# Nanobody mutations at a tryptophan-bearing site of an archaeal repeat protein

A tryptophan, with its broad indole ring, was the most distinctive residue of the site examined here. The target was an archaeal tryptophan repeat gene family protein, possibly a single domain of it, and the binder was a 124-residue nanobody. All structures and binding outcomes were computed rather than measured.

Target sequence: MKFNYKTSMSENFIRENHDKVNWDLICMYQKLSEEFIREFQDKVEWLSVSKFQTLSEVFIREFTNRVKWDRISCYQKLSEEFIREFQDKVDWYYISKYQKLSKDFKIK

Starting nanobody: QVQLVESGGGLVQPGGSLRLSCAASGFTDSLGFLGWFRQDPGKEREFVAALLTVIGLTAYADSVKGRFTISRDNAKNTLYLQMNNPKPEDTAVYYCARLRSFRLTARESDVDYWGQGTQVTVSS

In silico complex, binder last:
């Protein structure tokens, strides 16, 4: 079966075809809920999830060892407190370039 | 040719101060963390302080916070460690270092380039 990854696919359709789809292309082109990503955490491509999906800080915290921190640092919107909490995991080049840090930001 | 050259080590009394210098040369990629590690005999080198050269962001080991200050002279490409109120437990060989990546880790295995080290001795 050939899938058109650039048009919207429902989560139910993806679930029914979970063993047939290309998960990198799913994560790249489809908007996935965090609950769906959690359900398929062993099938999703975590670099694409970290880059292309919008992730909450709560979700990133849950999947600290799965997410790709250079992509999180570059593409996700992070609060200063979250950055401070994960100061040993974030990529400081991308944080300094793509995140908004206050003038008085300090690492704890 | 990449070089880190430390200077300013020596004997200091408790309650005094000492400033270490590190002349950095030969780097074609000017971005990342520069920092200081220190070593007791028979132990791994431990993190002291680091500075992210792009924005001047600083980080310190808990044992030195409030007493040591890392800074950089942009004109001279020189990194400093100002050691105020040193204690006998600060006695160590101090190394200037450049971290391999933009990650702030306290591990010596993440260091790209080391200086030769300079001895600091805090008398009791």
């Amino acid at each position: 079966m050939k899938f058109n990854y650039k048009t919207s696919m429902s989560e139910n359709f993806i679930r029914e075809n979970h063993d047939k789809v290309n998960w990198d292309l799913i994560c790249m082109y489809q908007k996935l809920s965090e609950e769906f990503i959690r359900e398929f955490q062993d099938k999703v491509e975590w670099l694409s999830v970290s880059k292309f999906q919008t992730l909450s800080e709560v979700f990133i915290r849950e999947f600290t060892n799965r997410v790709k921190w250079d992509r999180i640092s570059c593409y996700q919107k992070l609060s200063e407190e979250f950055i401070r909490e994960f100061q040993d995991k974030v990529d400081w080049y991308y944080i300094s370039k793509y995140q908004k840090l206050s003038k008085d930001f300090k690492i704890k | 040719q990449v070089q880190l050259v430390e200077s300013g080590g020596g004997l200091v009394q408790p309650g005094g101060s000492l400033r270490l210098s590190c002349a950095a040369s030969g780097f074609t990629d000017s971005l990342g963390f520069l920092g200081w590690f220190r070593q007791d005999p028979g132990k791994e080198r431990e993190f002291v302080a680091a500075l992210l050269t792009v924005i001047g962001l600083t980080a310190y080991a808990d044992s030195v916070k409030g007493r040591f200050t890392i800074s950089r002279d942009n004109a001279k490409n020189t990194l400093y460690l100002q050691m105020n109120n040193p204690k006998p437990e600060d006695t160590a060989v101090y190394y200037c270092a450049r971290l391999r990546s933009f990650r702030l880790t306290a591990r010596e295995s993440d260091v790209d380039y080391w200086g030769q080290g300079t001895q600091v001795t805090v008398s009791s």

The tryptophan, target Trp92, lay in a helical part of the site, as did Gln87, Asp88, Tyr93, Ser96 and Lys97. Target Leu101, Phe105, Lys106, Ile107 and Lys108 lay in loops. Numbering ran sequentially along each chain and followed no antibody scheme.

A script chose the mutations, all in the binder's complementarity-determining regions (CDRs). Each mutant was built from and compared with the working design, the best one so far. Initially this was the starting nanobody, which could not be placed on the target with confidence.

## 1. Leu52→Ile and Ile55→Val

Against the working design, Leu52→Ile with Ile55→Val was predicted to give a poorer binder. These CDR2 mutations moved a side-chain branch at 52 and removed a carbon at 55. Neither design had a reliable pose, so contacts could not explain the result, and the pair was discarded.

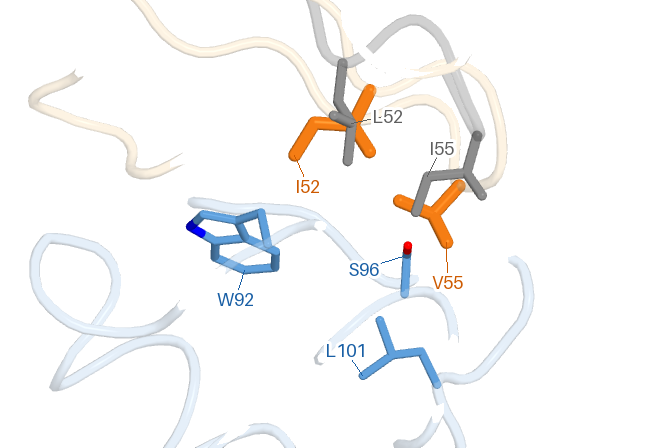
Leu52→Ile and Ile55→Val near target Trp92, Ser96 and Leu101, with old side chains in gray, new ones in orange and target residues in blue. In every panel, a dashed line is a polar contact in that particular model; the text goes by what most predictions agree on, which may be fewer bonds.

## 2. Thr53→Trp, Arg103→Lys and Thr105→Arg

In predicted binding, Thr53→Trp, Arg103→Lys and Thr105→Arg together made the binder inferior to the working design. The mutant gained a bulky ring in CDR2 and an extra positive charge in CDR3. Its placement remained uncertain, leaving no structural explanation, and the starting sequence was retained.

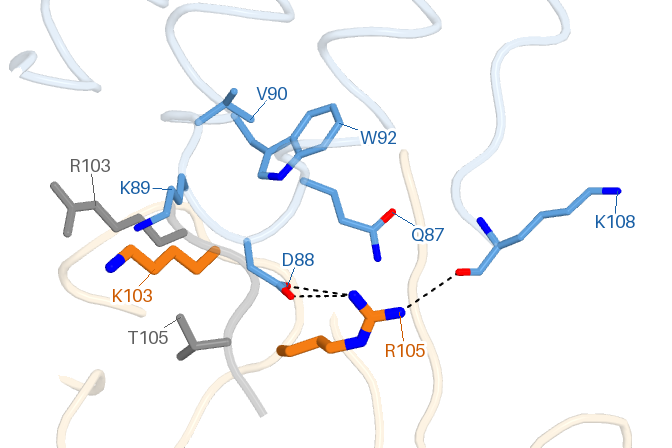
Arg103→Lys and Thr105→Arg with target residues including Gln87, Asp88, Trp92 and Lys108.

## 3. Ala59→Ile

For Ala59→Ile, predicted target affinity was lower than for the working design. A larger hydrophobic side chain in CDR2 still yielded no dependable pose from which to read a cause. The mutation was dropped.

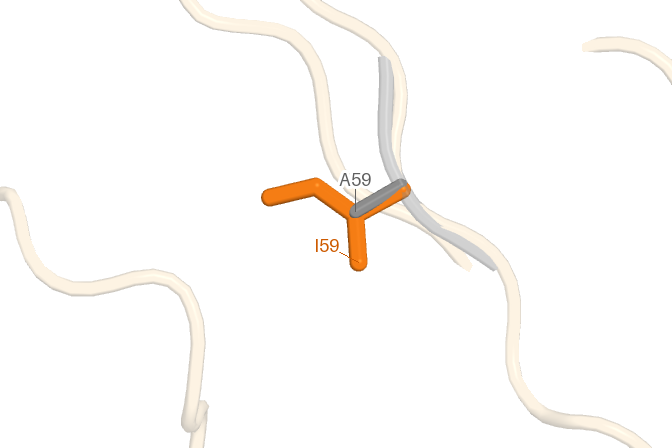
Ala59→Ile, with the previous binder superimposed on the mutant and no target residue near enough to draw.

## 4. Leu31→Ile, Val54→Asn and Leu104→Pro

By the model's reckoning, the Leu31→Ile, Val54→Asn and Leu104→Pro mutant was a stronger binder than the working design, which it replaced. A defined pose emerged, with Ile31 in CDR1 against target Tyr93, Asn54 in CDR2 hydrogen-bonded to target Ser96, and Pro104 in CDR3 against target Gln87 and Ile107.

Asparagine supplied a hydrogen-bonding side chain that valine lacked, and proline may have stiffened CDR3. Because the mutations arrived together, none could be credited individually.

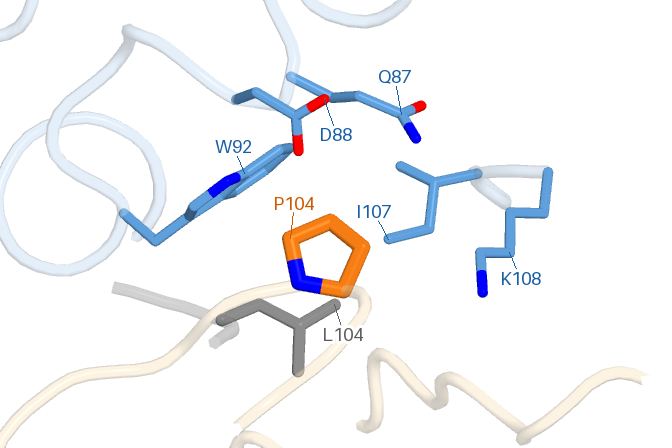
Leu104→Pro near target Gln87, Asp88, Trp92, Ile107 and Lys108, with the previous binder superimposed on the mutant.

## 5. Asn54→Ser and Leu57→Asn

Asn54→Ser with Leu57→Asn was predicted to leave a far poorer binder than the working design and was rejected. In CDR2, Asn54 had bonded to target Ser96, while Leu57 had nestled among target Trp92, Phe105, Lys106 and Ile107. The mutant had no trustworthy pose. Shortening the hydrogen-bonding residue or placing a polar amide in a largely hydrophobic patch could each have contributed.

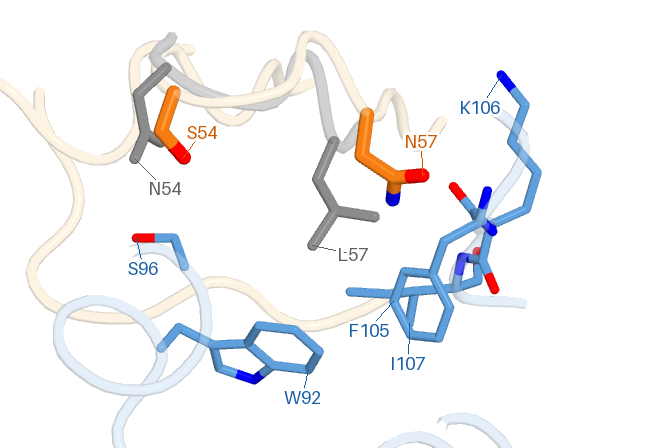
Asn54→Ser and Leu57→Asn with target Trp92, Ser96, Phe105, Lys106 and Ile107.

## 6. Ile31→Val and Phe102→Val

For binding the target, Ile31→Val with Phe102→Val was computed to be far inferior to the working design. Ile31 had rested on target Tyr93, and Phe102 in CDR3 on target Trp92 and Ile107. With both reduced to valine, the pose became uncertain, perhaps because too little nonpolar surface reached the target's rings. Neither mutation was kept.

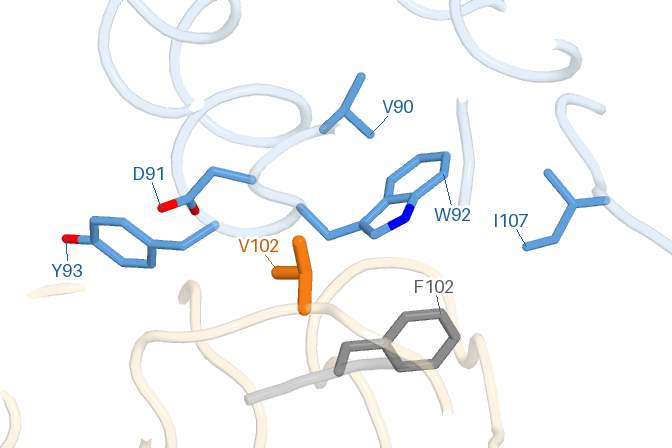
Phe102→Val with target residues including Trp92, Tyr93 and Ile107.

## 7. Ile55→Ser

The Ile55→Ser mutant had far lower predicted affinity than the working design and was set aside. Ile55 in CDR2 had lain against target Ser96, and this mutation alone left the binder without a reliable placement. Although its partner was polar, the position apparently needed nonpolar bulk that a small hydroxyl-bearing side chain could not provide.

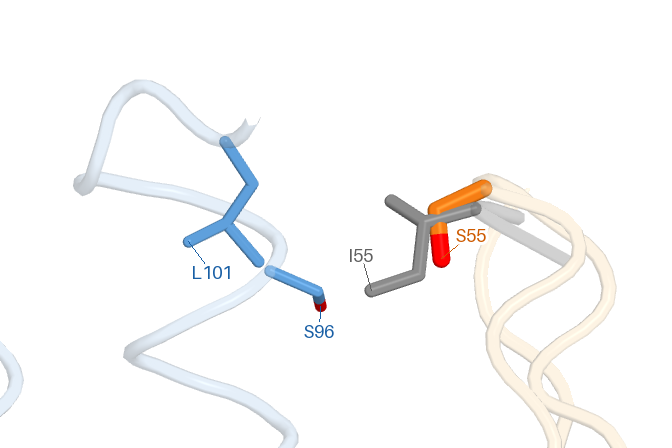
Ile55→Ser beside target Ser96 and Leu101.

## 8. Gly32→Asn and Leu52→Ile

The model rated the Gly32→Asn and Leu52→Ile mutant a stronger binder, and it became the working design. Leu52 had only grazed target Trp92 and Ser96, whereas Ile52 packed against Trp92. Position 32 in CDR1 made no persistent target contact as either residue. Nearby, binder Asp29 gained packing and a hydrogen bond with target Tyr93, and binder Ile31 reached target Lys97. Binder Phe102 lost contact with target Ile107.

Isoleucine may have fitted the indole better, and replacing glycine may have steadied CDR1, but their shares were unresolved. Leu52→Ile had also appeared in unsuccessful mutant 1, so its value may have depended on the surrounding sequence.

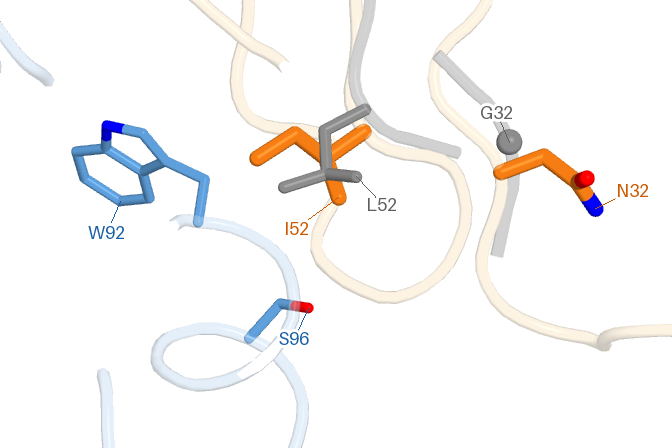
Gly32→Asn and Leu52→Ile with target Trp92 and Ser96.

## 9. Ser101→Ile

Against the working design, Ser101→Ile was predicted to give a better binder and was carried forward. Neither side chain at this CDR3 position touched the target consistently, so contacts did not explain the gain. An effect of the β-branched isoleucine on loop shape was possible but not demonstrated.

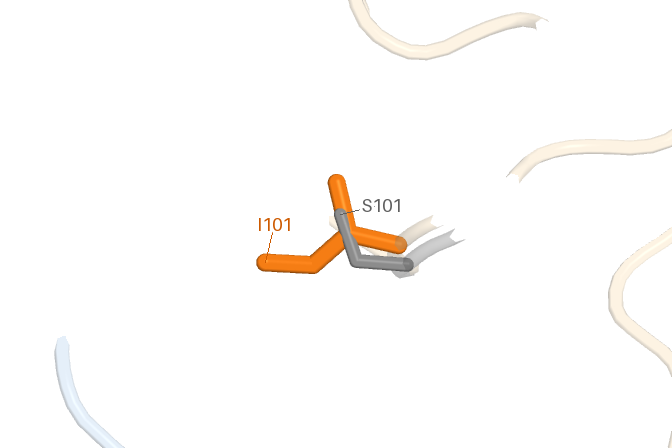
Ser101→Ile, with no target residue close enough to be shown.

## 10. Ile52→Phe, Phe102→Met and Pro104→Val

In modelled binding, Ile52→Phe, Phe102→Met and Pro104→Val made the binder far inferior to the working design, which was retained. Ile52 and Phe102 had both contacted target Trp92, and Pro104 had met target Gln87 and Ile107. Every replacement was hydrophobic, yet no convincing pose remained. This suggested that shape mattered as well as hydrophobicity, though the responsible position was not identified.

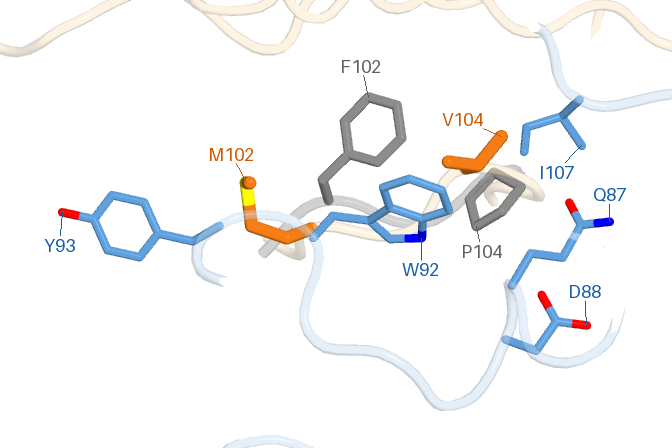
Phe102→Met and Pro104→Val near target Gln87, Asp88, Trp92, Tyr93 and Ile107.

## 11. Asn54→Ser, Pro104→Leu and Asp112→Glu

With Asn54→Ser, Pro104→Leu and Asp112→Glu, predicted affinity fell far below that of the working design, and the mutant was discarded. Asn54 had hydrogen-bonded to the backbone of target Ser96, a residue that Ser54 merely brushed. Leu104 preserved proline's contacts with target Gln87 and Ile107, while position 112 in CDR3 had no stable target contact before or after. The lost bond was a plausible cause, although a more flexible CDR3 could also have contributed.

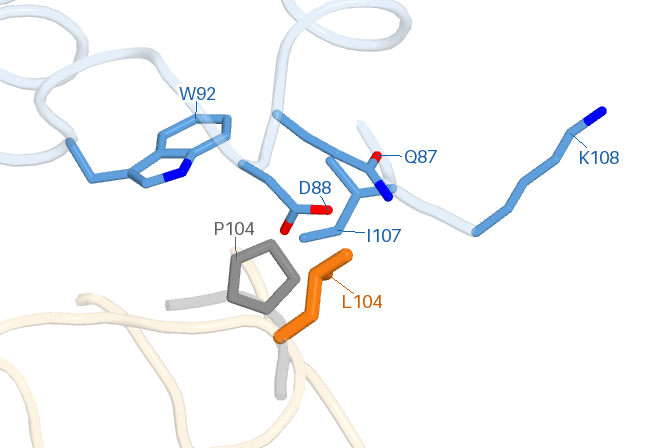
Pro104→Leu with target Gln87, Asp88, Trp92, Ile107 and Lys108.

## 12. Asn54→Asp

By the model's estimate, Asn54→Asp was a weaker binder than the working design and was not adopted. The hydrogen bond to the target Ser96 backbone gave way to marginal contact, although binder Ile31 newly touched Ser96. Aspartate resembles asparagine in size but carries a negative charge and lacks the amide NH₂ donor. The result was consistent with Asn54 donating a hydrogen bond to a backbone carbonyl.

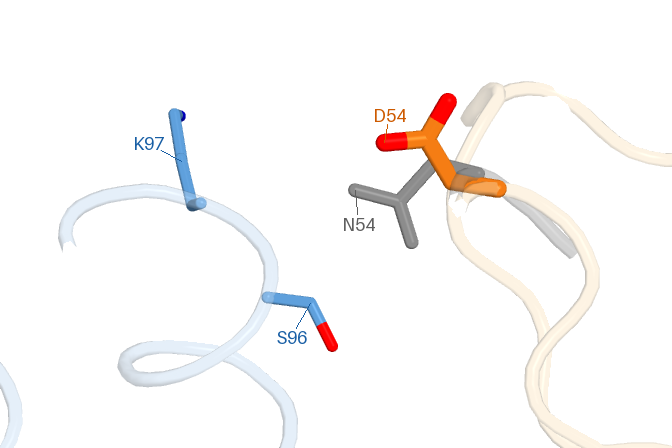
Asn54→Asp beside target Ser96 and Lys97.

## 13. Ile31→Tyr

Ile31→Tyr was predicted to leave a far poorer binder than the working design and was rejected. Ile31 had packed against target Tyr93 and Lys97, whereas Tyr31 met Tyr93 and Ser96. Binder Asp29 lost its hydrogen bond and packing with target Tyr93, and binder Phe33 lost contact with target Trp92. The larger ring probably disturbed the seating of CDR1 as a whole.

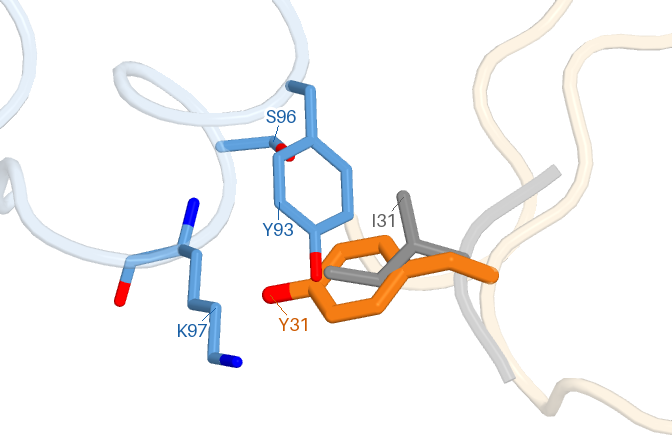
Ile31→Tyr with target Tyr93, Ser96 and Lys97.

## 14. Ala59→Met, Phe102→Ile and Pro104→Thr

Together, Ala59→Met, Phe102→Ile and Pro104→Thr were computed to make the binder inferior to the working design. Ala59 had scarcely reached target Ile107, whereas Met59 packed against it and Trp92. Ile102 maintained the contact with target Trp92. Thr104 kept target Gln87 but exchanged Ile107 for packing and a hydrogen bond with target Asp88.

The added contacts did not account for the decline, and may have been outweighed by loss of the aromatic ring or the rigid proline. None of the mutations was kept.

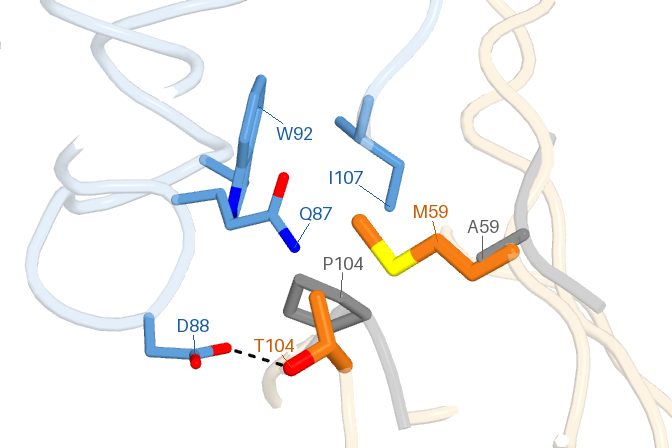
Ala59→Met and Pro104→Thr with target Gln87, Asp88, Trp92 and Ile107.

## 15. Asp29→Trp and Ile55→Ser

For Asp29→Trp with Ile55→Ser, expected affinity was far lower than for the working design, which stayed in place. Trp29 made no lasting target contact, forfeiting aspartate's packing and hydrogen bond with target Tyr93. Ser55 only skimmed target Ser96, where isoleucine had packed. Binder Phe33 lost target Trp92 and binder Leu57 lost target Lys106, although binder Phe102 regained target Ile107.

Ile55→Ser alone had been very unfavorable in mutant 7, so the separate cost of Asp29→Trp remained unclear.

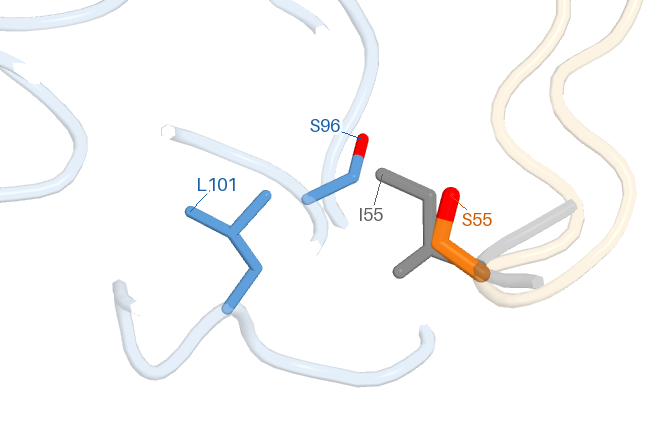
Ile55→Ser near target Ser96 and Leu101.

## 16. Leu57→Ala

The model judged Leu57→Ala a weaker binder than the working design, and leucine was retained. Alanine still touched target Phe105 and Ile107 but no longer reached Trp92 or Lys106. Binder Thr58 formed backbone-to-backbone hydrogen bonds with target Phe105 and Ile107, and binder Phe102 gained contact with Ile107. These additions apparently failed to compensate for leucine's filling of the hydrophobic patch.

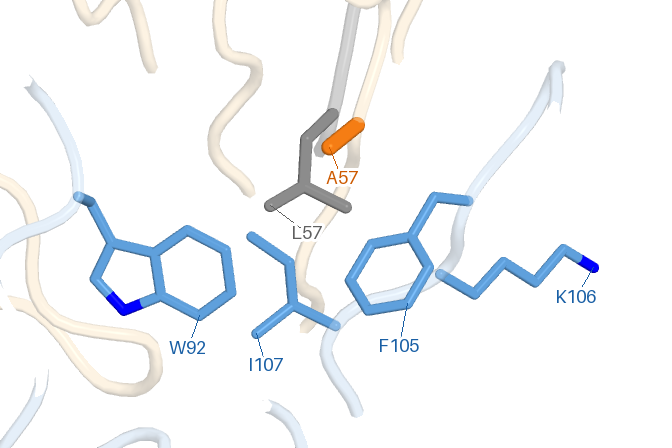
Leu57→Ala with target Trp92, Phe105, Lys106 and Ile107.

## 17. Ile31→Asp

Against the working design, Ile31→Asp was predicted to give a far poorer binder and was dropped. Asp31 formed a salt bridge with target Lys97 in place of isoleucine's packing against Tyr93 and Lys97. Binder Asp29 again lost its interactions with target Tyr93, and binder Phe33 its contact with target Trp92. A charge pair, which competes with solvation by water, seemed a poor substitute for a well-fitted nonpolar side chain.

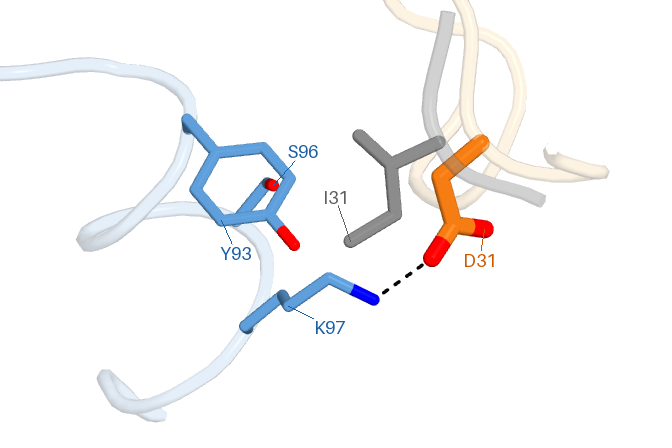
Ile31→Asp near target Tyr93, Ser96 and Lys97.

## 18. Ile31→Glu

In predicted binding, Ile31→Glu made the binder far inferior to the working design and was not kept. Glutamate preserved packing with target Tyr93 but not Lys97, and formed no salt bridge. Binder Asp29 and Phe33 lost the same contacts as with tyrosine or aspartate at 31. This shared pattern suggested that isoleucine's compact, nonpolar shape helped hold its CDR1 neighbors against the target.

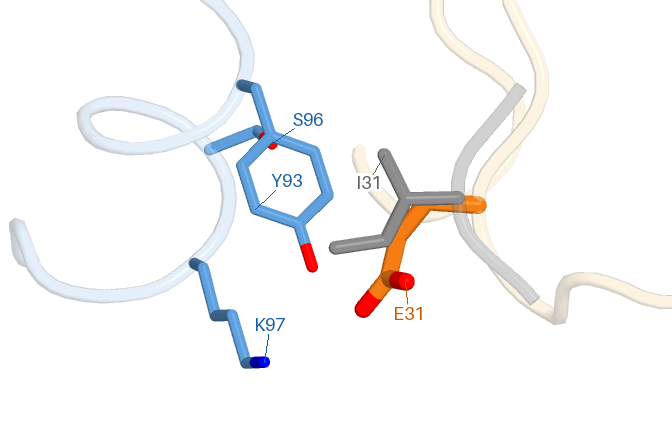
Ile31→Glu alongside target Tyr93, Ser96 and Lys97.

## The final design and what the target favored

Mutant 9 was the best design overall, with a confidently modelled interface and far better predicted binding than the start. It carried Leu31→Ile, Gly32→Asn, Leu52→Ile, Val54→Asn, Ser101→Ile and Leu104→Pro.

Final nanobody: QVQLVESGGGLVQPGGSLRLSCAASGFTDSINFLGWFRQDPGKEREFVAALITNIGLTAYADSVKGRFTISRDNAKNTLYLQMNNPKPEDTAVYYCARLRIFRPTARESDVDYWGQGTQVTVSS

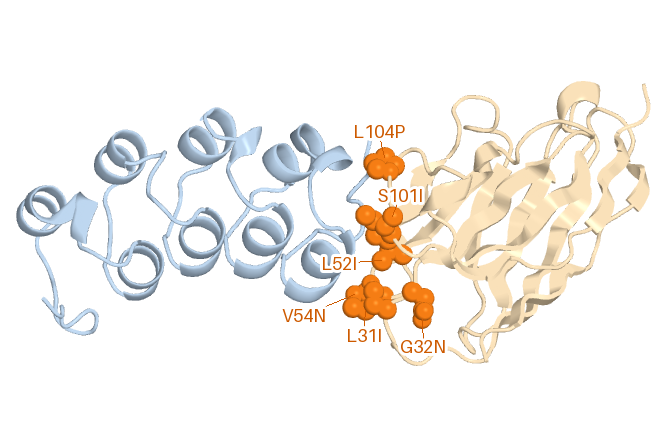
The final complex, with the target in pale blue, the binder in pale orange and side chains differing from the start as orange spheres.

The predictions favored a hydrophobic enclosure of target Trp92, built from binder Phe33, Ile52, Leu57 and Phe102. Position 57 was best served by a nonpolar side chain long enough to span Trp92 and the target loop from Phe105 to Ile107. Binder Pro104 extended the interface to target Gln87 and Ile107, although it and Phe102 were changed only in combinations.

At target Tyr93, the favored arrangement was compact, nonpolar Ile31, flanked by hydrogen-bonding Asp29 and aromatic Phe33. At target Ser96, it was a neutral amide at binder 54 to engage the backbone, with hydrophobic bulk at 55. Binder Asn32 and Ile101 belonged to improved mutants but made no steady target contact.

The predictions most clearly disfavored tyrosine or an acidic residue at binder 31, aspartate at 54, serine at 55 and alanine at 57. New salt bridges or hydrogen bonds were not favored when they came at the expense of packing against the target's aromatic rings.